Fitting a minibinder to a mixed hydrophobic and charged surface

How do you cover exposed aromatic and aliphatic side chains when lysines and aspartates sit right beside them? Hydrophobic groups benefit from burial, while charges need water or a partner. That is the problem at this largely helical site on our target, identified simply as a cytoplasmic protein and possibly one domain of it.

Here is the target: MNNFLTKIIGDKKDWKAMEARANALPRDYRIVYGEMKSYMWRFTAGDGMDIVDVLRDVLALFEASAAEGKRVLEVTGDDVSAFCDERLKGTSSYMDKWRQSLNSTVASKLAQ

And here is our starting minibinder, 84 residues long: SEPERERAQMLFEELEHDVIAMFVMDTDDPGDELVTPSDLRLAARMQERARERAGAIAAEPDPQAAIRELRDEFMRELEEHIAQ

Modelled complex:
Amino acid sequence: MNNFLTKIIGDKKDWKAMEARANALPRDYRIVYGEMKSYMWRFTAGDGMDIVDVLRDVLALFEASAAEGKRVLEVTGDDVSAFCDERLKGTSSYMDKWRQSLNSTVASKLAQ
Amino acid sequence: SEPERERAQMLFEELEHDVIAMFVMDTDDPGDELVTPSDLRLAARMQERARERAGAIAAEPDPQAAIRELRDEFMRELEEHIAQ
Repeated sequence: MNNFLTKIIGDKKDWKAMEARANALPRDYRIVYGEMKSYMWRFTAGDGMDIVDVLRDVLALFEASAAEGKRVLEVTGDDVSAFCDERLKGTSSYMDKWRQSLNSTVASKLAQ
Repeated sequence: SEPERERAQMLFEELEHDVIAMFVMDTDDPGDELVTPSDLRLAARMQERARERAGAIAAEPDPQAAIRELRDEFMRELEEHIAQ
């Protein structure tokens, strides 16, 4: 079994554990978490496992916030999509590196 | 060329991550099963297709739009696979 397929199996175990943690959240947190998954999956491109990493961090935040008695929209704000987008900015993506490489190549070629 | 090869490699890695995420989030798990051999065969085929197409996608006028199209294609294939 190669590294790619081994990674799928291992990451599926982690995902299953994350889903169990999410299902244990209070109802309002579960609703927002579920809608965040749908939003990120549908409206972001080229950010595969970065989306999973963002959800892992959000899940930890939601667990801590729920334990403190905070309401879910107190944590995310009313604009949940803006909350998602801001969390996604905190992750590196290969598309950002690809864009930087293009700019560097153009600058280098024009300087020749 | 080295810059074009670098861009194609970066794009392949992103497409590979998308395939992993698709199987991680979308494959059904009846009972305690994590991933079936059939799931893994489809994933391996998608990985190979991503590798084969990365160079052509990198040369597109809008590579990000081309990535979204390929991802949508992979998602449709995965949905058909799960429905079986």

Every structure and outcome here comes from computer prediction, with nothing measured in a laboratory.

The binder's first helix supplies most of the contacts, with help from the following loop and two more helices. We compare each variant with the parent sequence, meaning the best design up to that point. Mutations always belong to the binder.

Variant 1. With E14Q, in the first helix, computed binding goes up sharply. The glutamate lies against target G46 and Y94, close to the negative charge of D47. Glutamine keeps the Y94 contact, and binder H17 gains a hydrogen bond to that tyrosine. Since glutamine is similar in size but neutral, relief of charge repulsion is the likely explanation. We carry E14Q forward.

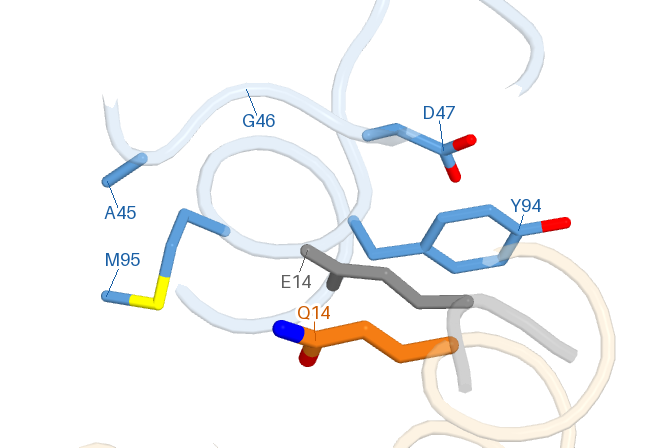
E14Q beside target G46, D47 and Y94, with the old side chain gray, the new one orange and target residues blue. In every panel, a dashed line is a polar contact in that particular model; the discussion ignores those that don't recur across predictions.

Variant 2. Q14V with I20H, both in the first helix, ranks far lower. In the parent sequence, Q14 touches target Y94, and I20 nestles against target F4, K7 and I8. The variant has no reliable docked position. Histidine may be too polar for that patch, or valine may suit the helix poorly, and we cannot separate the two.

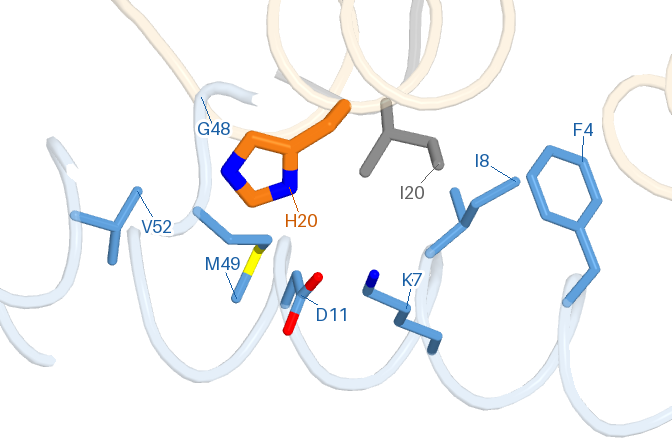
I20H among target F4, K7, I8 and M49.

Variant 3. V24L and M25G, late in the first helix, are predicted to weaken binding greatly. Binder V24 normally fits against target D11, K12 and W15, while M25 covers target W15 and V52. No dependable complex emerges. Glycine removes a hydrophobic side chain and tends to loosen helices, and leucine may crowd the space that valine fills.

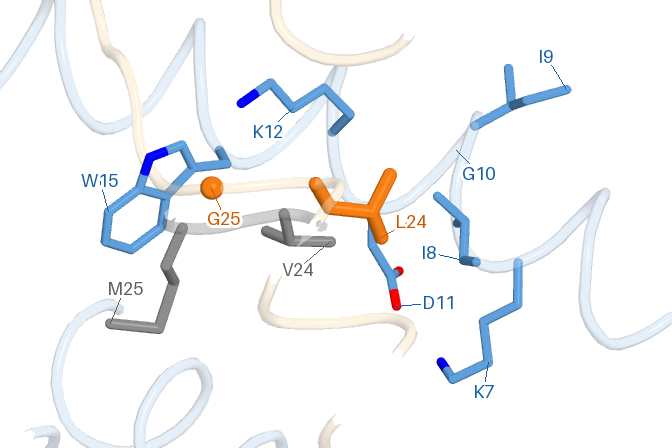
V24L and M25G overlaid on the parent's pose, near target D11, K12 and W15.

Variant 4. M10V in the first helix and Q47Y in the second come out behind in the prediction. Valine keeps methionine's contact with target K97 but loses W98. Tyrosine stays on target F4, as glutamine does, and also reaches target M1. Meanwhile, binder E13 and H17 lose their contacts with target Y94. Those losses may outweigh the gains at the target's N terminus.

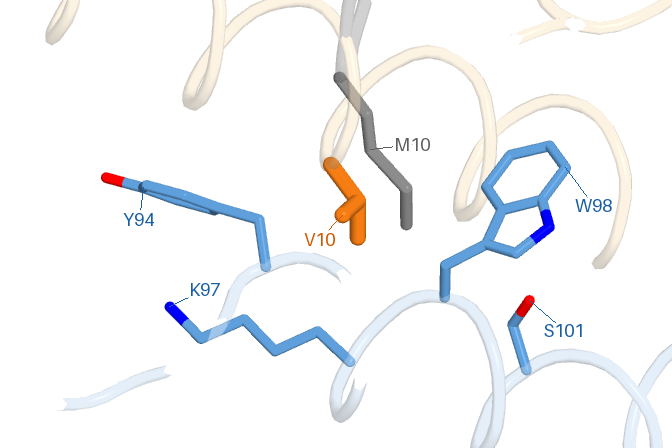
M10V beside target Y94, K97, W98 and S101.

Variant 5. M10I and D26H, both in the first helix, come out ahead in the prediction. Isoleucine retains target K97 and trades W98 for Y94. Where aspartate has no lasting partner, histidine rests against target W41 and hydrogen bonds to it. Either new contact with an aromatic residue could account for the gain. Both mutations join the parent sequence.

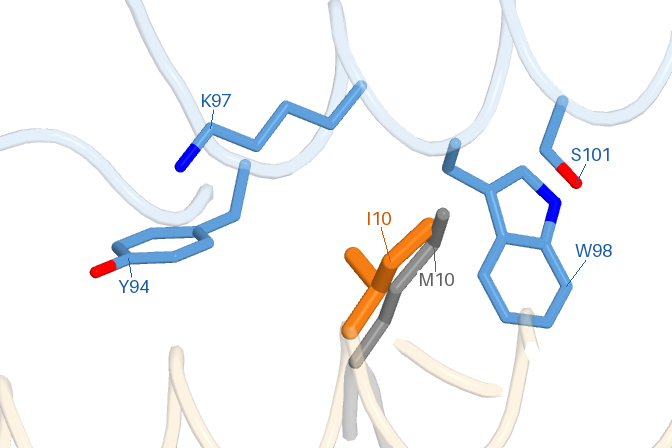
M10I with target Y94, K97, W98 and S101.

Variant 6. I20R, with D28P in the loop, leaves computed binding about the same. Arginine preserves isoleucine's contacts with target F4, K7 and I8, presumably through its hydrocarbon stem. Its tip forms a salt bridge with target D11 but approaches the positive K7, so the effects may cancel. Proline only grazes target K12, from a position with no steady contact before. We keep neither mutation.

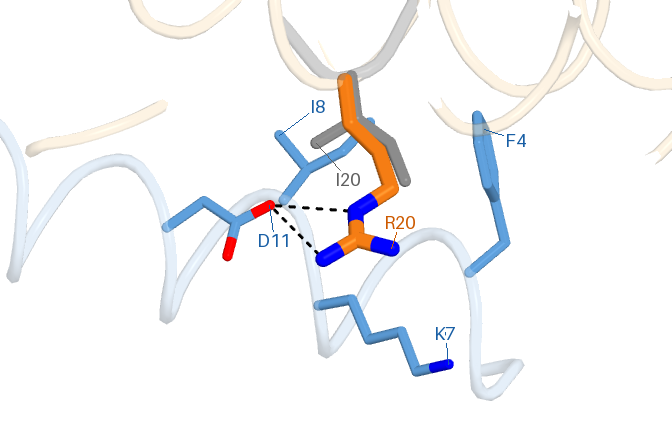
I20R among target F4, K7, I8 and D11.

Variant 7. M25W, with R71W in the third helix, is predicted to impair binding severely. In the parent sequence, M25 sits among target W15, W41 and V52, and R71 touches target A45. The variant cannot be placed with confidence. A rigid indole may not fit where flexible methionine does, although the other tryptophan could also be responsible.

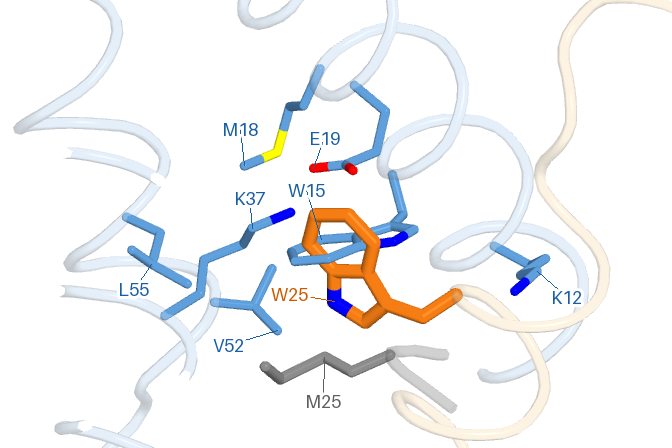
M25W superimposed on the parent's pose, near target W15, K37 and V52.

Variant 8. With L11K and E13A, in the first helix, computed binding goes down steeply. Beforehand, binder L11 contacts target W98 and binder E13 contacts target Y94. Afterward, the arrangement is too uncertain to read. Putting a charge beside one aromatic ring and shortening the side chain beside the other plausibly undermines this end of the interface.

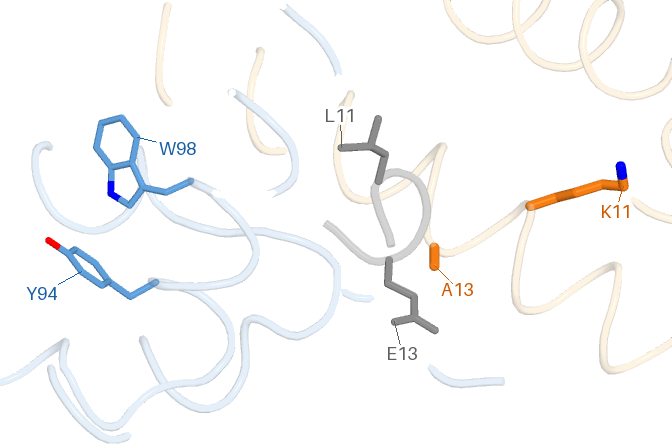
L11K and E13A alongside target Y94 and W98.

Variant 9. E16N plus V24Y ranks far below the parent sequence. Binder E16, midway along the first helix, ordinarily leans on target F4, and V24 lies close enough to target K12 for a backbone hydrogen bond. We have no trustworthy new contacts to inspect. Tyrosine might wedge that close approach apart, while asparagine is a weaker helix former than glutamate.

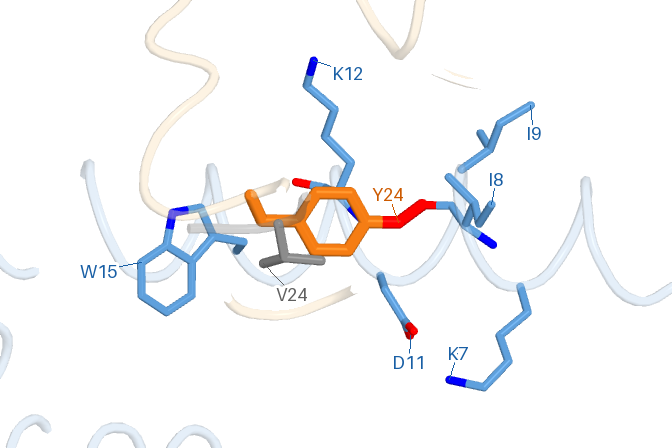
V24Y near target I8, D11, K12 and W15.

Variant 10. E6F, early in the first helix, and Q47I are together predicted to weaken binding. Phenylalanine still touches target S101 but cannot make glutamate's hydrogen bond to it. Isoleucine maintains the contact with target F4, yet binder V19 loses that ring and binder V35 loses target I9. The added hydrophobic surface apparently fails to repay these losses.

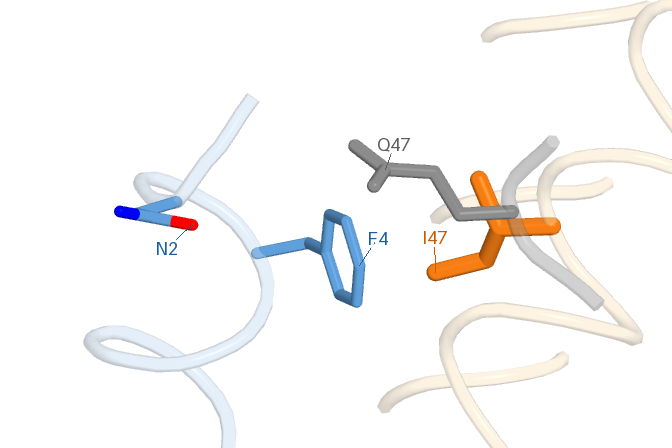
Q47I next to target N2 and F4.

Variant 11. V19E, in the first helix, comes out far behind in the prediction. Valine lies against target F4, and with glutamate there is no convincing bound arrangement. Here we can assign the effect to a single mutation. The probable cost is burying a carboxylate against a phenyl ring, though the binder's own packing might suffer too.

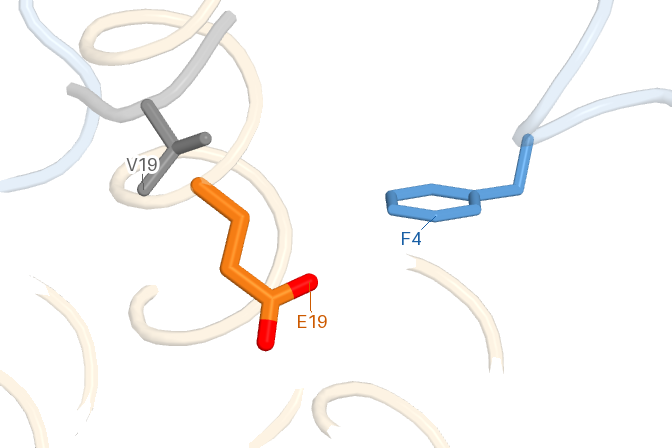
V19E beside target F4.

Variant 12. I10Q with M25L sends computed binding far down. Leucine keeps methionine's partners, target W15, W41 and V52. Glutamine, however, gives up isoleucine's hold on target Y94 and K97, and binder R7 and L11 both lose target W98. This pattern suggests that binder position 10 needs a hydrophobic side chain, although it does not prove the leucine harmless.

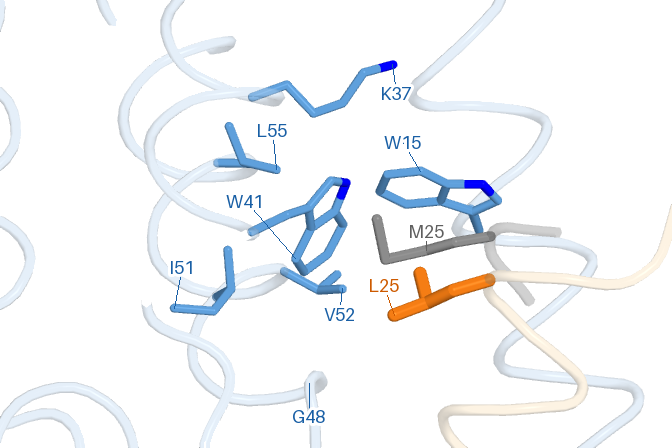
M25L among target W15, W41 and V52.

Variant 13. F23I in the first helix and Q64S in the third are predicted to improve binding. Binder position 23 only brushes target I8 and K12 with either residue. Position 64 exchanges contact with target M95 for hydrogen bonding to Y94, partly through backbone, and binder I10 gains target W98. The smaller serine may allow a closer approach, but F23I could contribute through internal packing. Both enter the parent sequence.

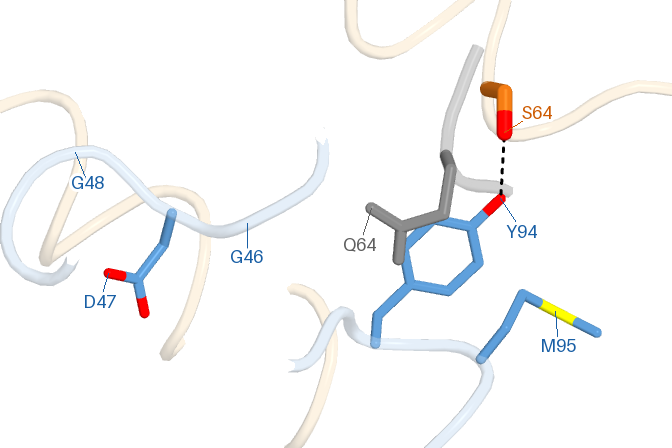
Q64S near target D47, Y94 and M95.

Variant 14. E16L, with L34D in the loop, ranks much lower. In the parent sequence, E16 meets target F4 and L34 lies along target K12 and K13. Aspartate might seem a natural partner for lysines, but the prediction settles on no reliable complex. Perhaps their hydrocarbon stems are better served by leucine, or perhaps losing E16 is the greater cost.

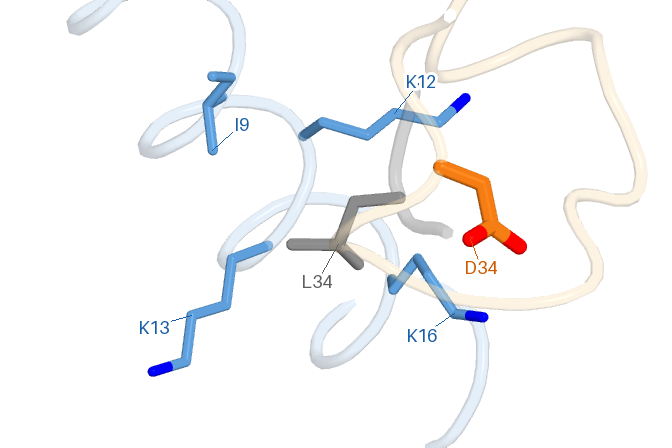
L34D laid over the parent's pose, with target I9, K12, K13 and K16.

Variant 15. For Q14M with I20F, computed binding drops a long way. Methionine remains against target D47 and Y94 but lacks glutamine's hydrogen bond to the Y94 backbone. Phenylalanine keeps target F4, K7 and I8 while losing D11 and M49. A missing polar anchor and a poorly fitting ring are both plausible causes.

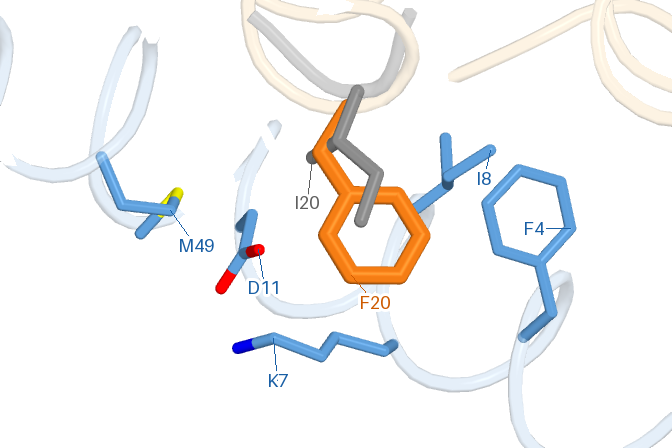
I20F with target F4, K7, I8, D11 and M49.

Variant 16. T27L in the loop and the reversion S64Q fall behind in the prediction. Leucine preserves the backbone hydrogen bond with target K12 but loses the one made by threonine's hydroxyl. Glutamine gives up hydrogen bonding to target Y94 and merely skims A45. This fits a role for small hydroxyl side chains, without telling us which position matters more.

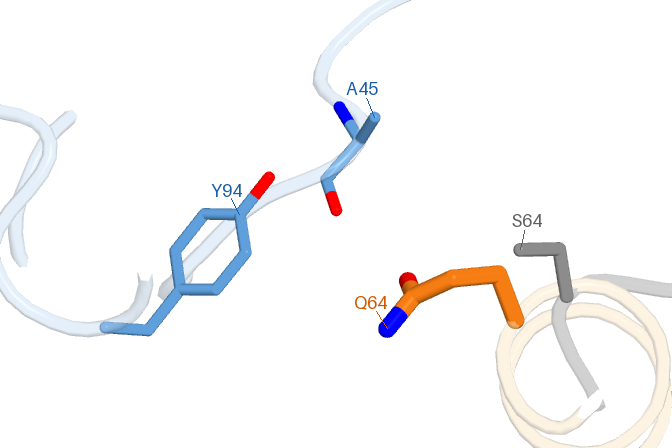
S64Q beside target A45 and Y94.

Variant 17. M22L, in the first helix, and Q47E are predicted to impair binding heavily. The parent sequence sets M22 against target W41 and Q47 against target F4, whereas the variant's placement is unresolved. Branched leucine may follow the indole surface less well than methionine, and glutamate may bring an unwelcome charge to the phenyl ring.

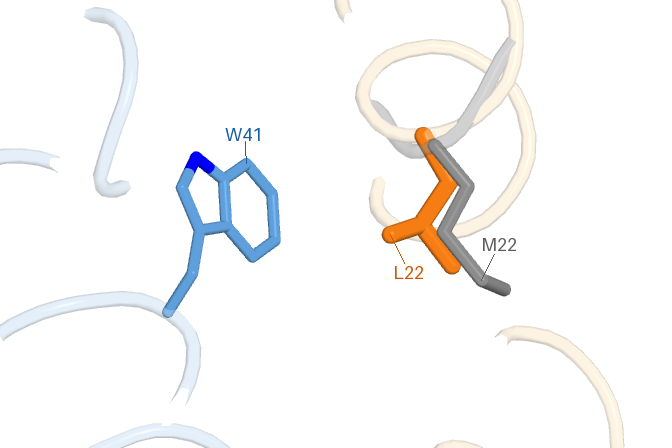
M22L next to target W41.

Variant 18. D29Q in the loop and A43M in the second helix rank far lower. Binder D29 forms a salt bridge with target K16, and binder A43 sits against target F4. With no credible model of the new complex, we can only infer that losing the charge pair, overfilling alanine's space, or both, cause the drop.

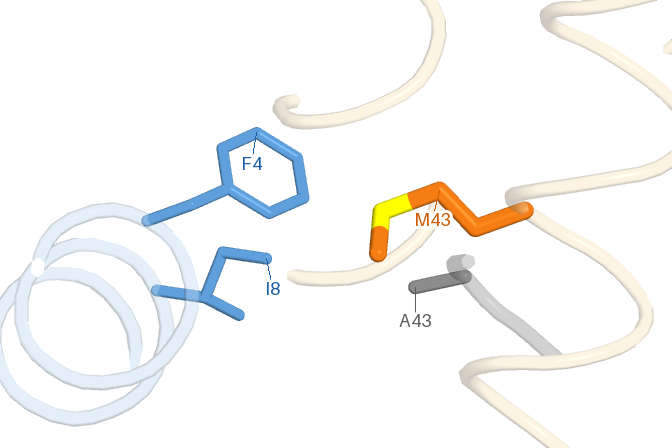
A43M near target F4 and I8.

Variant 19. V24W, with V35W in the loop, comes out far behind in the prediction. Both valines touch target K12 in the parent sequence, and V24 also meets target D11 and W15. The variant finds no well-defined position on the target. Excess bulk is a reasonable guess, consistent with the leucine and tyrosine variants at binder position 24, though each of those also carries a second mutation.

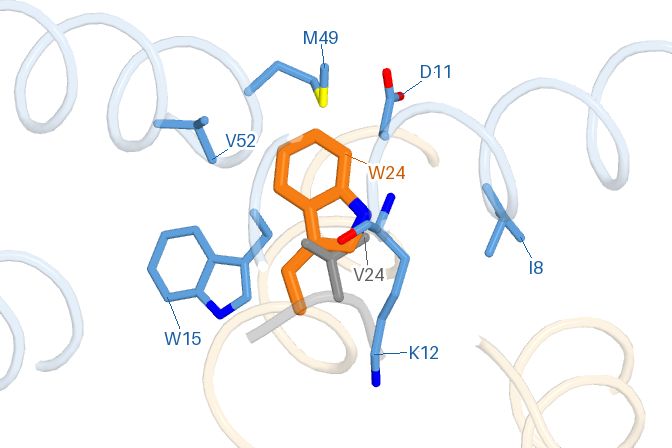
V24W among target I8, D11, K12 and W15.

The best design overall is variant 13, which carries M10I, E14Q, F23I, D26H and Q64S. It ranks far above the start, and its interface is predicted with confidence.

Its sequence is: SEPERERAQILFEQLEHDVIAMIVMHTDDPGDELVTPSDLRLAARMQERARERAGAIAAEPDPSAAIRELRDEFMRELEEHIAQ

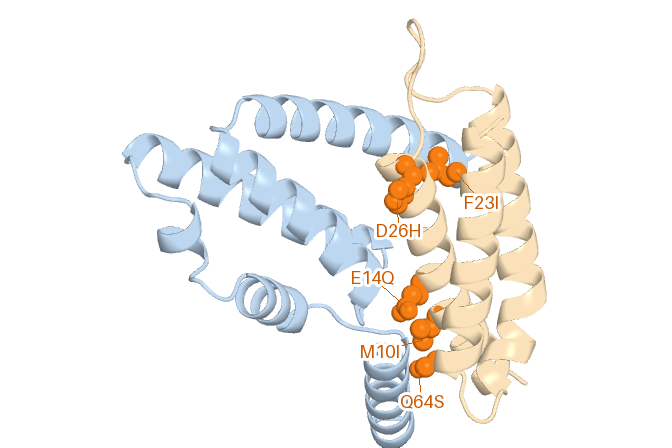
The whole final complex, with the target pale blue, the binder pale orange and side chains that differ from the start as orange spheres.

So what does this target want? The predictions favor a first helix with moderately sized hydrophobic side chains. Binder I10 meets target Y94, K97 and W98. Binder V19 and I20 cover target F4, supported by A43 and Q47 from the second helix. Binder M22, V24 and M25 spread across target W15 and W41, with binder H26 also on W41.

Around that core, the predictions favor specific polar partners: neutral glutamine at binder position 14 beside target D47, serine at 64 for target Y94, threonine at 27 for target K12, and aspartate at 29 for target K16.

The clearest things to avoid are negative charges at binder positions 14 and 19, each tested alone. Paired mutations argue more tentatively against extra bulk at 24 and 43, rings at 20, a polar residue at 10, glycine or tryptophan at 25, and trading hydrogen bonds for hydrophobic surface.